# A nanobody against a receiver domain from Candidatus Kentron

A histidine, able both to form hydrogen bonds and to pack its ring against a partner, sat on a helix at one side of the binding site. It belonged to a response regulator receiver domain-containing protein from unclassified Candidatus Kentron, whose sequence here may be just one domain. The binder was a nanobody. All structures and binding outcomes below were computed, not measured.

Target sequence: MNNGERILVVDDDEGIVKEFKRALESEDYQVESAYSGEEAWEKYRQQQPVVVLTDYRMGGMSGIELAERIDKADPFTMVILATAFGDEENAVEAIHRHVFDYLRKPVDIDILIDTVKRAVTRANIYAKGKYAKGKNSSSG

Starting nanobody: QVQLQESGGGLVQAGGSLRLSCAVSGIIFSEAQLYWYRQAPGKQRELVAIIFFSGNAIYADSAKGRFTISRDNTKNTVYLQMDNLKPEDTAVYYCNASYFGLDYWGQGTQVTVSS

The two are predicted to dock like this:
Amino acid sequence: MNNGERILVVDDDEGIVKEFKRALESEDYQVESAYSGEEAWEKYRQQQPVVVLTDYRMGGMSGIELAERIDKADPFTMVILATAFGDEENAVEAIHRHVFDYLRKPVDIDILIDTVKRAVTRANIYAKGKYAKGKNSSSG
Amino acid sequence: QVQLQESGGGLVQAGGSLRLSCAVSGIIFSEAQLYWYRQAPGKQRELVAIIFFSGNAIYADSAKGRFTISRDNTKNTVYLQMDNLKPEDTAVYYCNASYFGLDYWGQGTQVTVSS
Repeated sequence: MNNGERILVVDDDEGIVKEFKRALESEDYQVESAYSGEEAWEKYRQQQPVVVLTDYRMGGMSGIELAERIDKADPFTMVILATAFGDEENAVEAIHRHVFDYLRKPVDIDILIDTVKRAVTRANIYAKGKYAKGKNSSSG
Repeated sequence: QVQLQESGGGLVQAGGSLRLSCAVSGIIFSEAQLYWYRQAPGKQRELVAIIFFSGNAIYADSAKGRFTISRDNTKNTVYLQMDNLKPEDTAVYYCNASYFGLDYWGQGTQVTVSS
């Protein structure tokens, strides 16, 4: 296991994935790519990234459906949703329940890096806390 | 102990404005997701607004264009600016902090909008 945390970047636009991957790799993260929600779900289960950065609107499985599945499988995996203007109107409740943070496209790279860093920090705190089965007892 | 204290409610005429505040203590405020909810008489509690760590906000349809959520991490306070208030905005307004899997609620502040 290396020191770089694993991030999964999900968007059906290859240019966006390339841009985000390049930015996050420059910060020494291990970045995996997926171009659909279905591919992302498979890679999530195989690779166990600590953060998933996903587009909201994709053909097939949406980013919200992906976030919901991930939350059910491991609520300590941090999902960041990146959306185009106007998409969030139909997702308020799901964003509330399943998403660590939300970015509006076009995404400022400095904000992207900061948001991923916060998500990684929170995921690491959960991992160190080793929450008990069926209980939140990390503080004693 | 975690405490959320809402303030800024009151009676206002339709078309007026109010600014609600919620002071938060007992958690690391910058690590909390923050929300405003409201509950009108005889109705279920409903989400009004969310502010994320990025500073981006999402609003319920009833609040869009009239309400603005904001946070000040230096004052450990989340705000709700409510403009162009309508009688149907009459409700008890609650702030909520979600912090590492736990939800904390304030006691609520009454907003009453007269016609």

Numbering runs sequentially along each chain and follows no antibody scheme. Each round altered the parent, the best design up to that point.

At the outset, the nanobody's Tyr35, Tyr37 and Ile50 met the target's histidine, His96. Its CDR2 loop lay against the target's Asp101 and Tyr102, while CDR3 reached the target helix bearing Arg122, Ile125 and Tyr126.

## Round 1: Tyr59→Glu

With Tyr59→Glu in CDR2, the design ranked about level with the parent. The tyrosine had made no lasting contact, and the glutamate only grazed the target's Val92. A position so peripheral probably had little to gain or lose. The parent was retained.

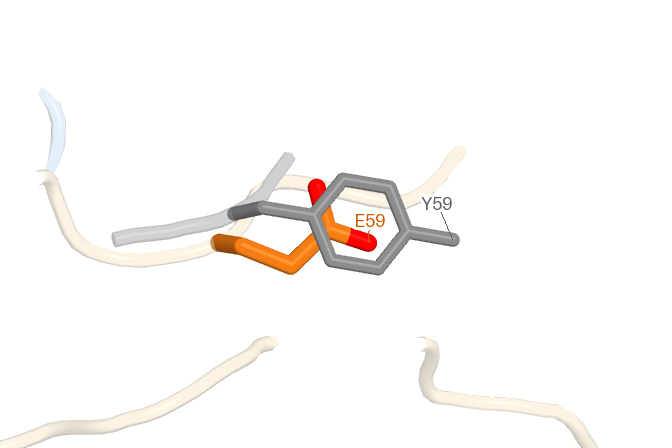
Tyr59→Glu, with no target residue near enough to draw; close-ups show old side chains in gray, new ones in orange and target residues in blue. Here and below, any dashes link polar atoms that lie close in one sampled model; the text goes by what most predictions agree on, which may be fewer bonds.

## Round 2: Phe52→Arg and Phe100→His

Phe52→Arg in CDR2 and Phe100→His in CDR3 weakened the modelled interaction. The nanobody's Phe52 had rested on the target's Ile95, Asp101 and Tyr102, and its Phe100 on the target's Arg122, Ile125 and Tyr126. The variant could not be placed reliably. More polar side chains may have suited these partly nonpolar patches poorly, and the pair was dropped.

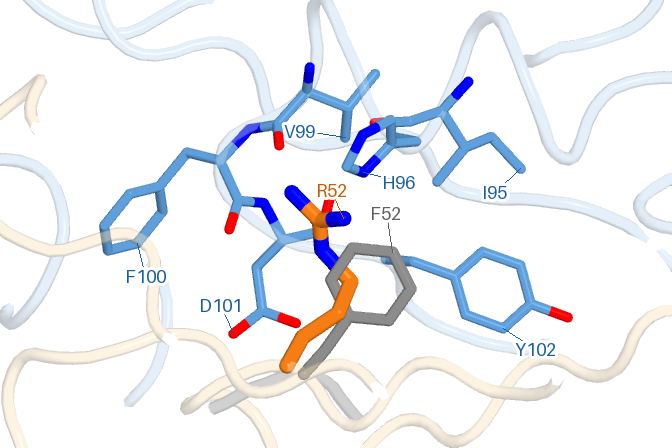
Phe52→Arg, laid onto the parent's pose, near the target's Ile95, Asp101 and Tyr102.

## Round 3: Tyr99→Arg and Phe100→Leu

The CDR3 pair Tyr99→Arg and Phe100→Leu ranked worse and was discarded. Tyr99 had no stable partner, whereas the nanobody's Phe100 had covered part of the target helix. Leucine is hydrophobic but lacks a flat ring, which may have mattered. With no dependable pose, the effects of the two substitutions could not be separated.

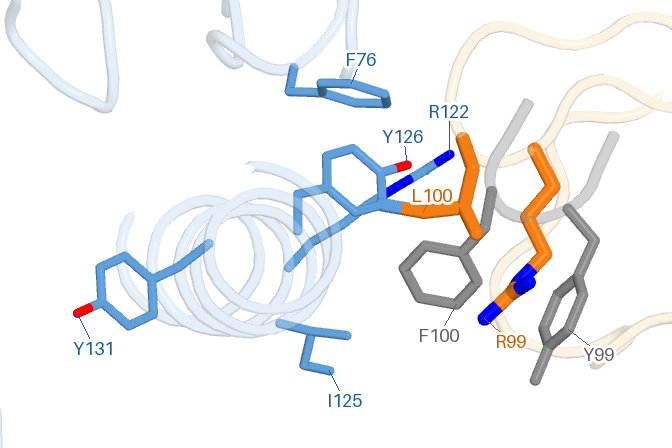
Tyr99→Arg and Phe100→Leu, with the target's Arg122, Ile125 and Tyr126.

## Round 4: Ser30→Asp and Gly101→Arg

Ser30→Asp in CDR1 and Gly101→Arg in CDR3 strengthened the modelled interaction. Ser30 had only brushed the target's Arg118, whereas Asp30 formed a backbone hydrogen bond with it. Arg101 kept the glycine's backbone hydrogen bond to the target's Tyr126, packed against that ring and Pro75, and made a salt bridge with the target's Asp71. Either substitution could have supplied the gain, and both entered the new parent.

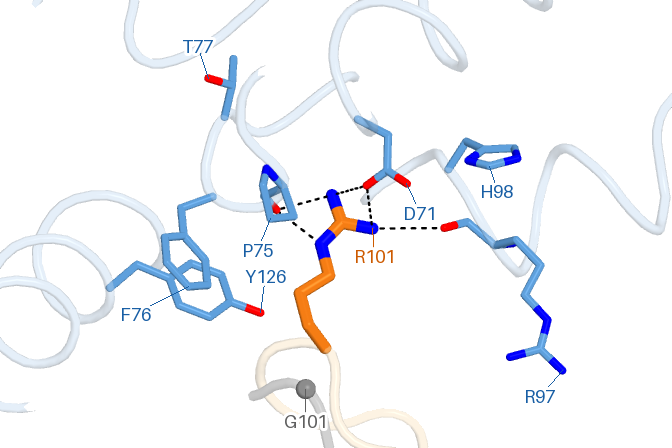
Gly101→Arg among the target's Asp71, Pro75 and Tyr126.

## Round 5: Gln33→Arg

After Gln33→Arg in CDR1, the design ranked worse. In this parent the glutamine lay only loosely against the target's His96, Val99 and Phe100. Arginine hydrogen-bonded to their backbones, and the nanobody's Glu31 gained a salt bridge to the target's Arg118.

However, the nanobody's Tyr35 traded a bond to the target's His96 backbone for another to the same residue, and its Arg101 lost the salt bridge to the target's Asp71. The contacts did not clearly explain the decline. The parent stood.

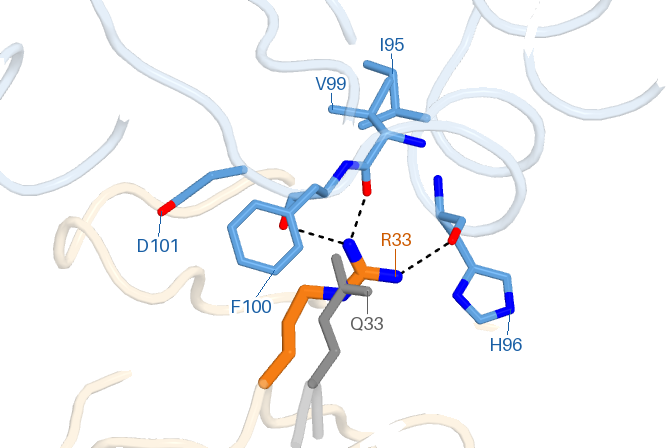
Gln33→Arg beside the target's His96, Val99 and Phe100.

## Round 6: Gln33→Arg and Phe53→Met

Combining Gln33→Arg with Phe53→Met in CDR2 made the modelled interaction far stronger. Arg33 formed the same backbone hydrogen bonds as before, and the neighbouring contacts shifted much as in round 5. Phe53 had lain on the target's Phe100 and Asp101; methionine kept those contacts and also reached its Arg118.

Since Arg33 alone had ranked worse, methionine made the difference in that setting, perhaps because a flexible chain fitted where a rigid ring could not. Met53 was not tested without Arg33. Both were carried forward.

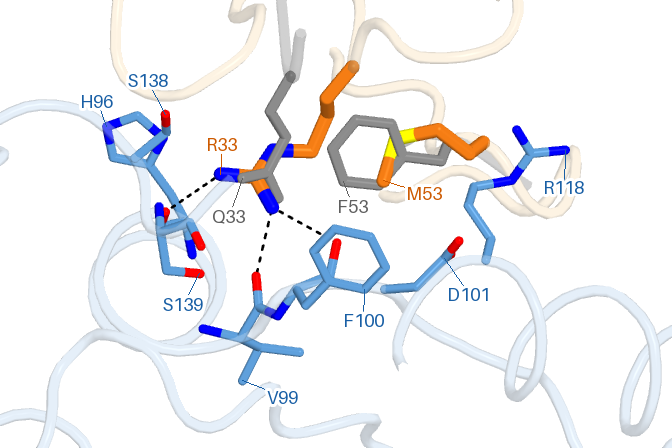
Gln33→Arg and Phe53→Met against the target's His96, Val99, Phe100, Asp101 and Arg118.

## Round 7: Phe100→Glu and Leu102→Gln

Phe100→Glu with Leu102→Gln, both in CDR3, ranked far worse. Glutamate formed a salt bridge with the target's Arg122 but gave up the ring's packing on Ile125, Tyr126 and Tyr131. Gln102 lost the leucine's faint contact with the target's Lys135, and the nanobody's Glu31 parted from the target's Arg118. An ion pair was apparently a poor exchange for buried surface, and the parent was kept.

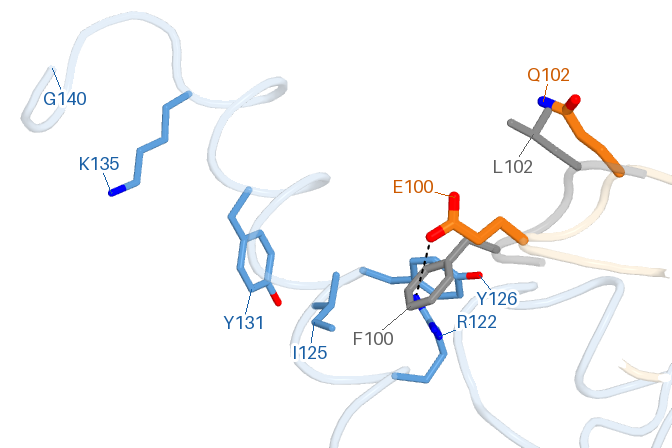
Phe100→Glu and Leu102→Gln, with the target's Arg122, Ile125, Tyr126 and Lys135.

## Round 8: Asn56→Ala

Asn56→Ala in CDR2 gave a stronger modelled interaction. Asparagine had packed on the target's Tyr102 and hydrogen-bonded to its backbone; alanine kept only the packing. The contacts offered no direct explanation, but a polar group must shed water to bind, and this hydrogen bond may not have repaid that cost. Ala56 joined the parent.

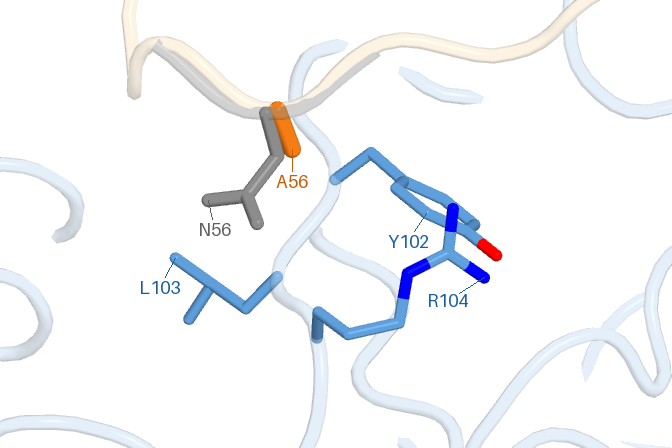
Asn56→Ala next to the target's Tyr102, Leu103 and Arg104.

## Round 9: Phe52→Ile

Phe52→Ile left the design ranking far worse, and it was rejected. The ring had spanned the target's Ile95, Asp101 and Tyr102, and without it no trustworthy pose emerged. Because isoleucine is also nonpolar, this single substitution suggested that the patch required phenylalanine's shape as well as its hydrophobicity.

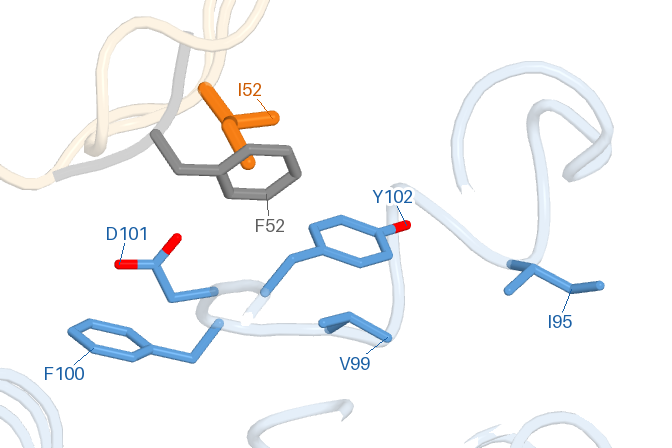
Phe52→Ile, with the target's Ile95, Asp101 and Tyr102.

## Round 10: Ile58→Trp and Phe100→Gln

The modelled interaction became far weaker with Ile58→Trp in CDR2 and Phe100→Gln in CDR3. Isoleucine had fitted against the target's Glu88, Val92, Ile95 and Tyr102. The bulkier tryptophan lay on Glu89, Val92 and Glu93 instead, hydrogen-bonding to the Glu89 backbone. Gln100 retained only the target's Tyr126, and the nanobody's Phe52 lost hold of the target's Ile95. Both packing patches appeared disturbed, and neither change was kept.

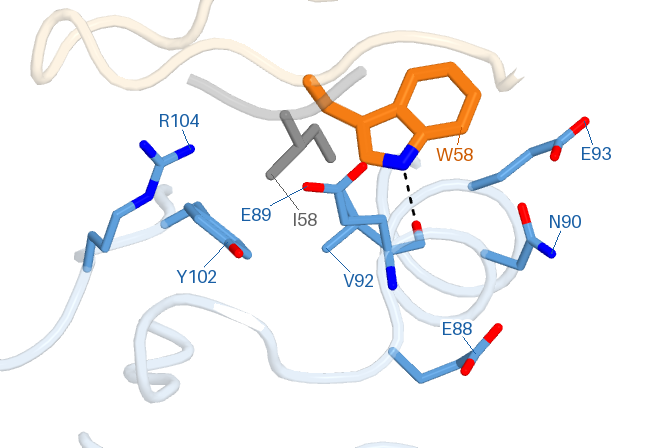
Ile58→Trp near the target's Glu89, Val92, Glu93 and Tyr102.

## Round 11: Ser54→Arg and Phe100→Leu

Ser54→Arg in CDR2, together with Phe100→Leu, ranked far worse. The serine had hydrogen-bonded to the target's Asp101 and to the backbone of its Tyr102, while the nanobody's Phe100 had packed on the target helix. The variant's pose was too uncertain to interpret. Arginine may have been too long for the serine's place, but the missing ring was an equally plausible cause. The parent remained.

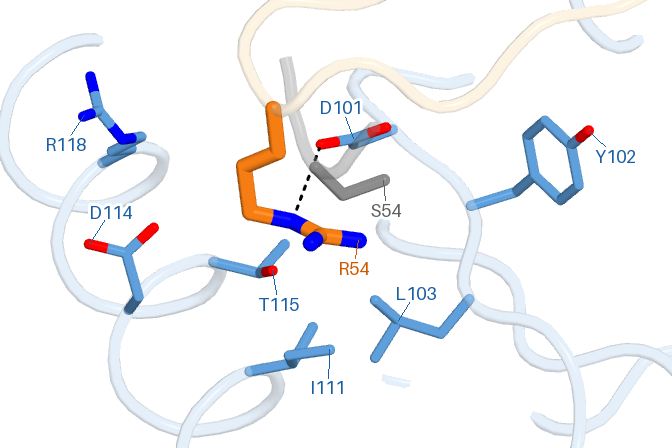
Ser54→Arg, with the target's Asp101, Tyr102 and Arg118.

## Round 12: Tyr35→His

Tyr35→His in CDR1 weakened the modelled interaction. Like tyrosine, histidine packed on the target's His96 and hydrogen-bonded to it. The nanobody's Arg33 and Tyr37 gained bonds to that same residue, but Arg33 lost its bond to the backbone of the target's Phe100. The shorter side chain may have unsettled this network, so Tyr35 stayed.

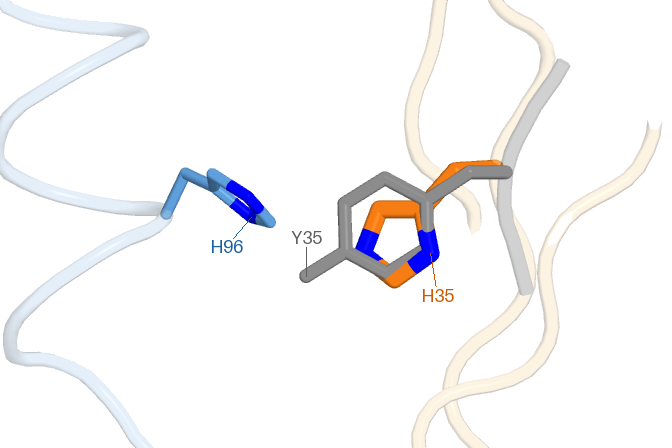
Tyr35→His facing the target's His96.

## Round 13: Phe52→Lys and Ala57→Asp

A far worse ranking followed Phe52→Lys and Ala57→Asp in CDR2. Phe52 had covered the target's Ile95, Asp101 and Tyr102, and Ala57 had made a backbone hydrogen bond with its Arg104. Although each new charge had a potential opposite nearby, no convincing pose was found. Losing the ring could have sufficed, given round 9. The pair was set aside.

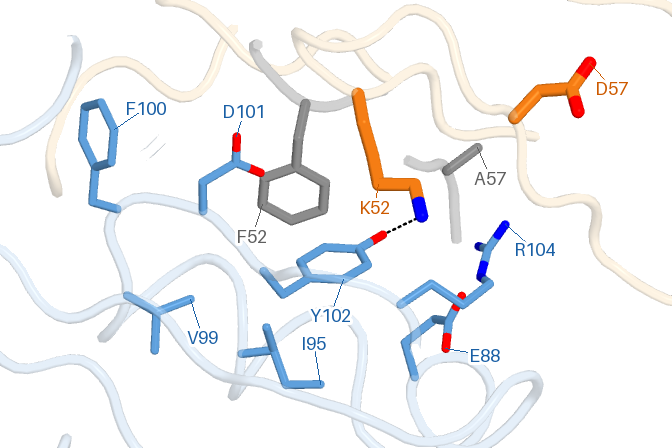
Phe52→Lys and Ala57→Asp, with the target's Ile95, Asp101, Tyr102 and Arg104.

## Round 14: Glu31→Trp and Phe52→Trp

Glu31→Trp in CDR1 and Phe52→Trp in CDR2 made the modelled interaction much weaker. Glu31 had formed salt bridges with the target's Arg118 and Arg122. Trp31 kept a backbone bond to Arg122 and packed on the target's Thr121 and Ile125, but could not pair with the charges. Trp52 preserved the phenylalanine's contacts and added the target's His96. Lost charge pairing or crowding may have been responsible, and neither was adopted.

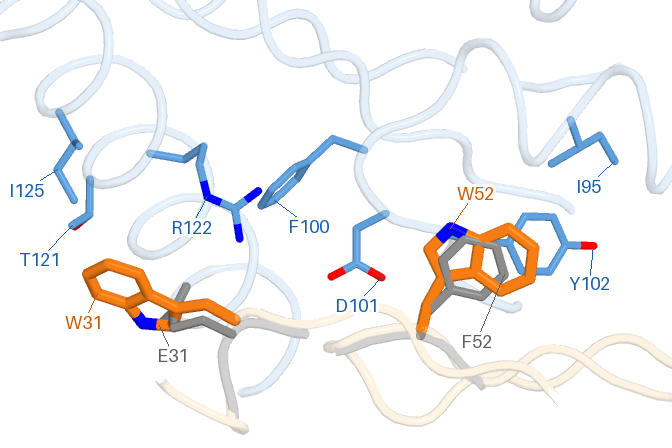
Glu31→Trp and Phe52→Trp, with the target's Ile95, Tyr102, Thr121, Arg122 and Ile125.

## Round 15: Ala56→Gln and Tyr59→Asn

Ala56→Gln and Tyr59→Asn in CDR2 ranked worse, leaving the parent in place. Position 56 still packed on the target's Tyr102, and position 59 still skimmed its Val92, but the nanobody's Met53 lost contact with the target's Asp101. These small shifts explained little, though the result agreed with a preference for alanine over an amide at position 56.

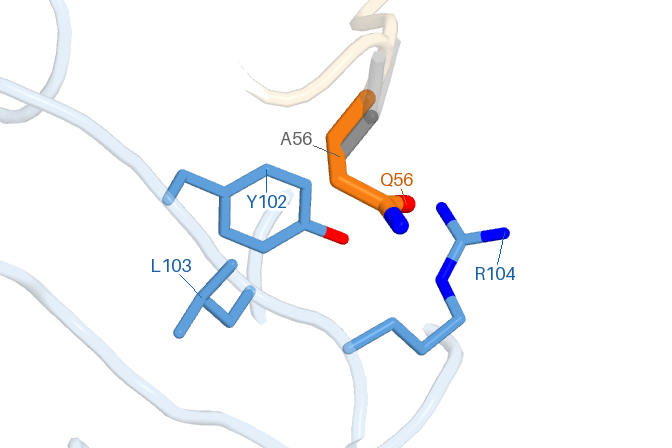
Ala56→Gln beside the target's Tyr102, Leu103 and Arg104.

## Round 16: Ala57→Arg and Phe100→Ala

With Ala57→Arg and Phe100→Ala, the modelled interaction weakened sharply. Arg57 kept the backbone bond to the target's Arg104, though it brought a like charge to that neighbourhood. Ala100 touched only the target's Tyr131, abandoning Arg122, Ile125 and Tyr126, and the nanobody's Glu31 again lost the target's Arg118. The ring may have helped hold this whole flank in position. The variant was discarded.

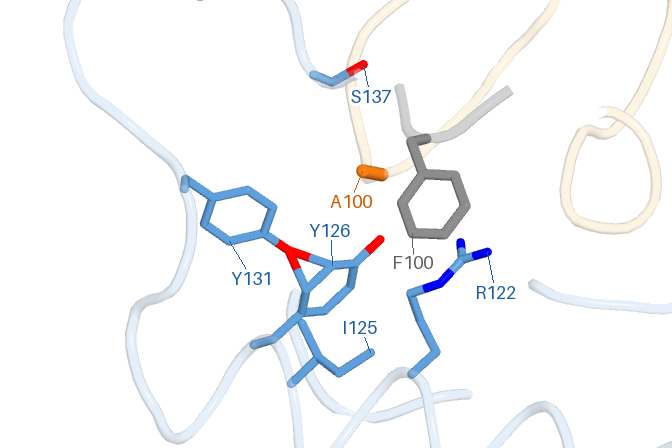
Phe100→Ala, with the target's Arg122, Ile125, Tyr126 and Tyr131.

## Round 17: Met53→Asp and Ala56→Tyr

Met53→Asp and Ala56→Tyr ranked far worse and were not retained. Methionine had packed on the target's Phe100, Asp101 and Arg118; aspartate paired with Arg118 but sat near the like charge of Asp101. Tyr56 extended the alanine's packing from the target's Tyr102 to its Arg104. The pose shifted, separating the nanobody's Glu31 from the target's Arg118 and its Phe52 from the target's Ile95. Repulsion, added bulk or both may have displaced it.

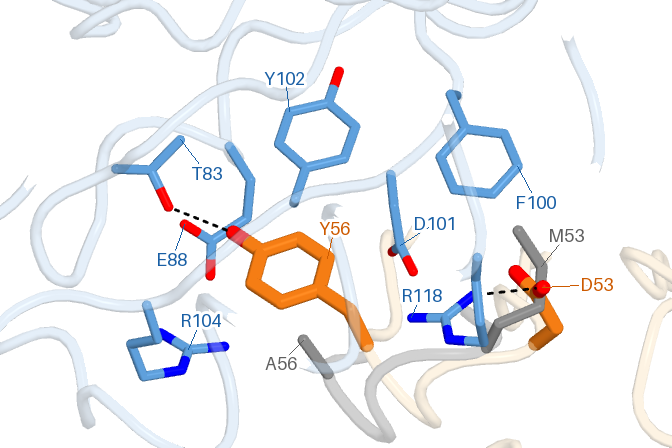
Met53→Asp and Ala56→Tyr, with the target's Phe100, Asp101, Tyr102, Arg104 and Arg118.

## The final design and what the site favors

The best design came from round 8 and carried Ser30→Asp, Gln33→Arg, Phe53→Met, Asn56→Ala and Gly101→Arg. It ranked far better than the starting nanobody, with a confidently predicted interface.

Final nanobody: QVQLQESGGGLVQAGGSLRLSCAVSGIIFDEARLYWYRQAPGKQRELVAIIFMSGAAIYADSAKGRFTISRDNTKNTVYLQMDNLKPEDTAVYYCNASYFRLDYWGQGTQVTVSS

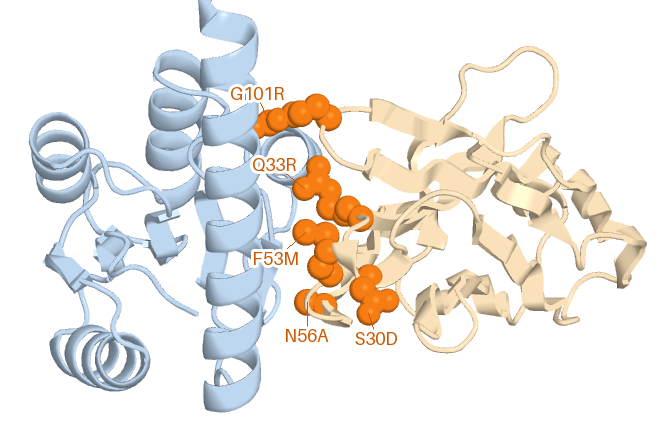
The final complex, with the target in pale blue, the nanobody in pale orange and side chains that differ from the start as orange spheres.

The predictions favored phenylalanine at nanobody position 52, over the target's Ile95, Asp101 and Tyr102, and at nanobody position 100, over the target's Arg122, Ile125 and Tyr126. Every variant that replaced either ring ranked worse, although only Phe52→Ile was tested alone.

Around the target's His96 and the adjoining backbone, they favored the nanobody's Tyr35 and Arg33, the latter when accompanied by flexible Met53. Small side chains at 54, 56 and 57 suited the target strand from Asp101 to Arg104, with Ile58 packing alongside. The nanobody's Glu31 complemented the target's Arg118 and Arg122, while its Arg101 lay on the target's Tyr126. Much of this evidence came from paired substitutions.

The predictions argued against trading nonpolar packing for a salt bridge, placing an acid beside the target's Asp101, or adding bulk along CDR2. They favored a close fit of rings and small side chains over additional hydrogen bonds for their own sake.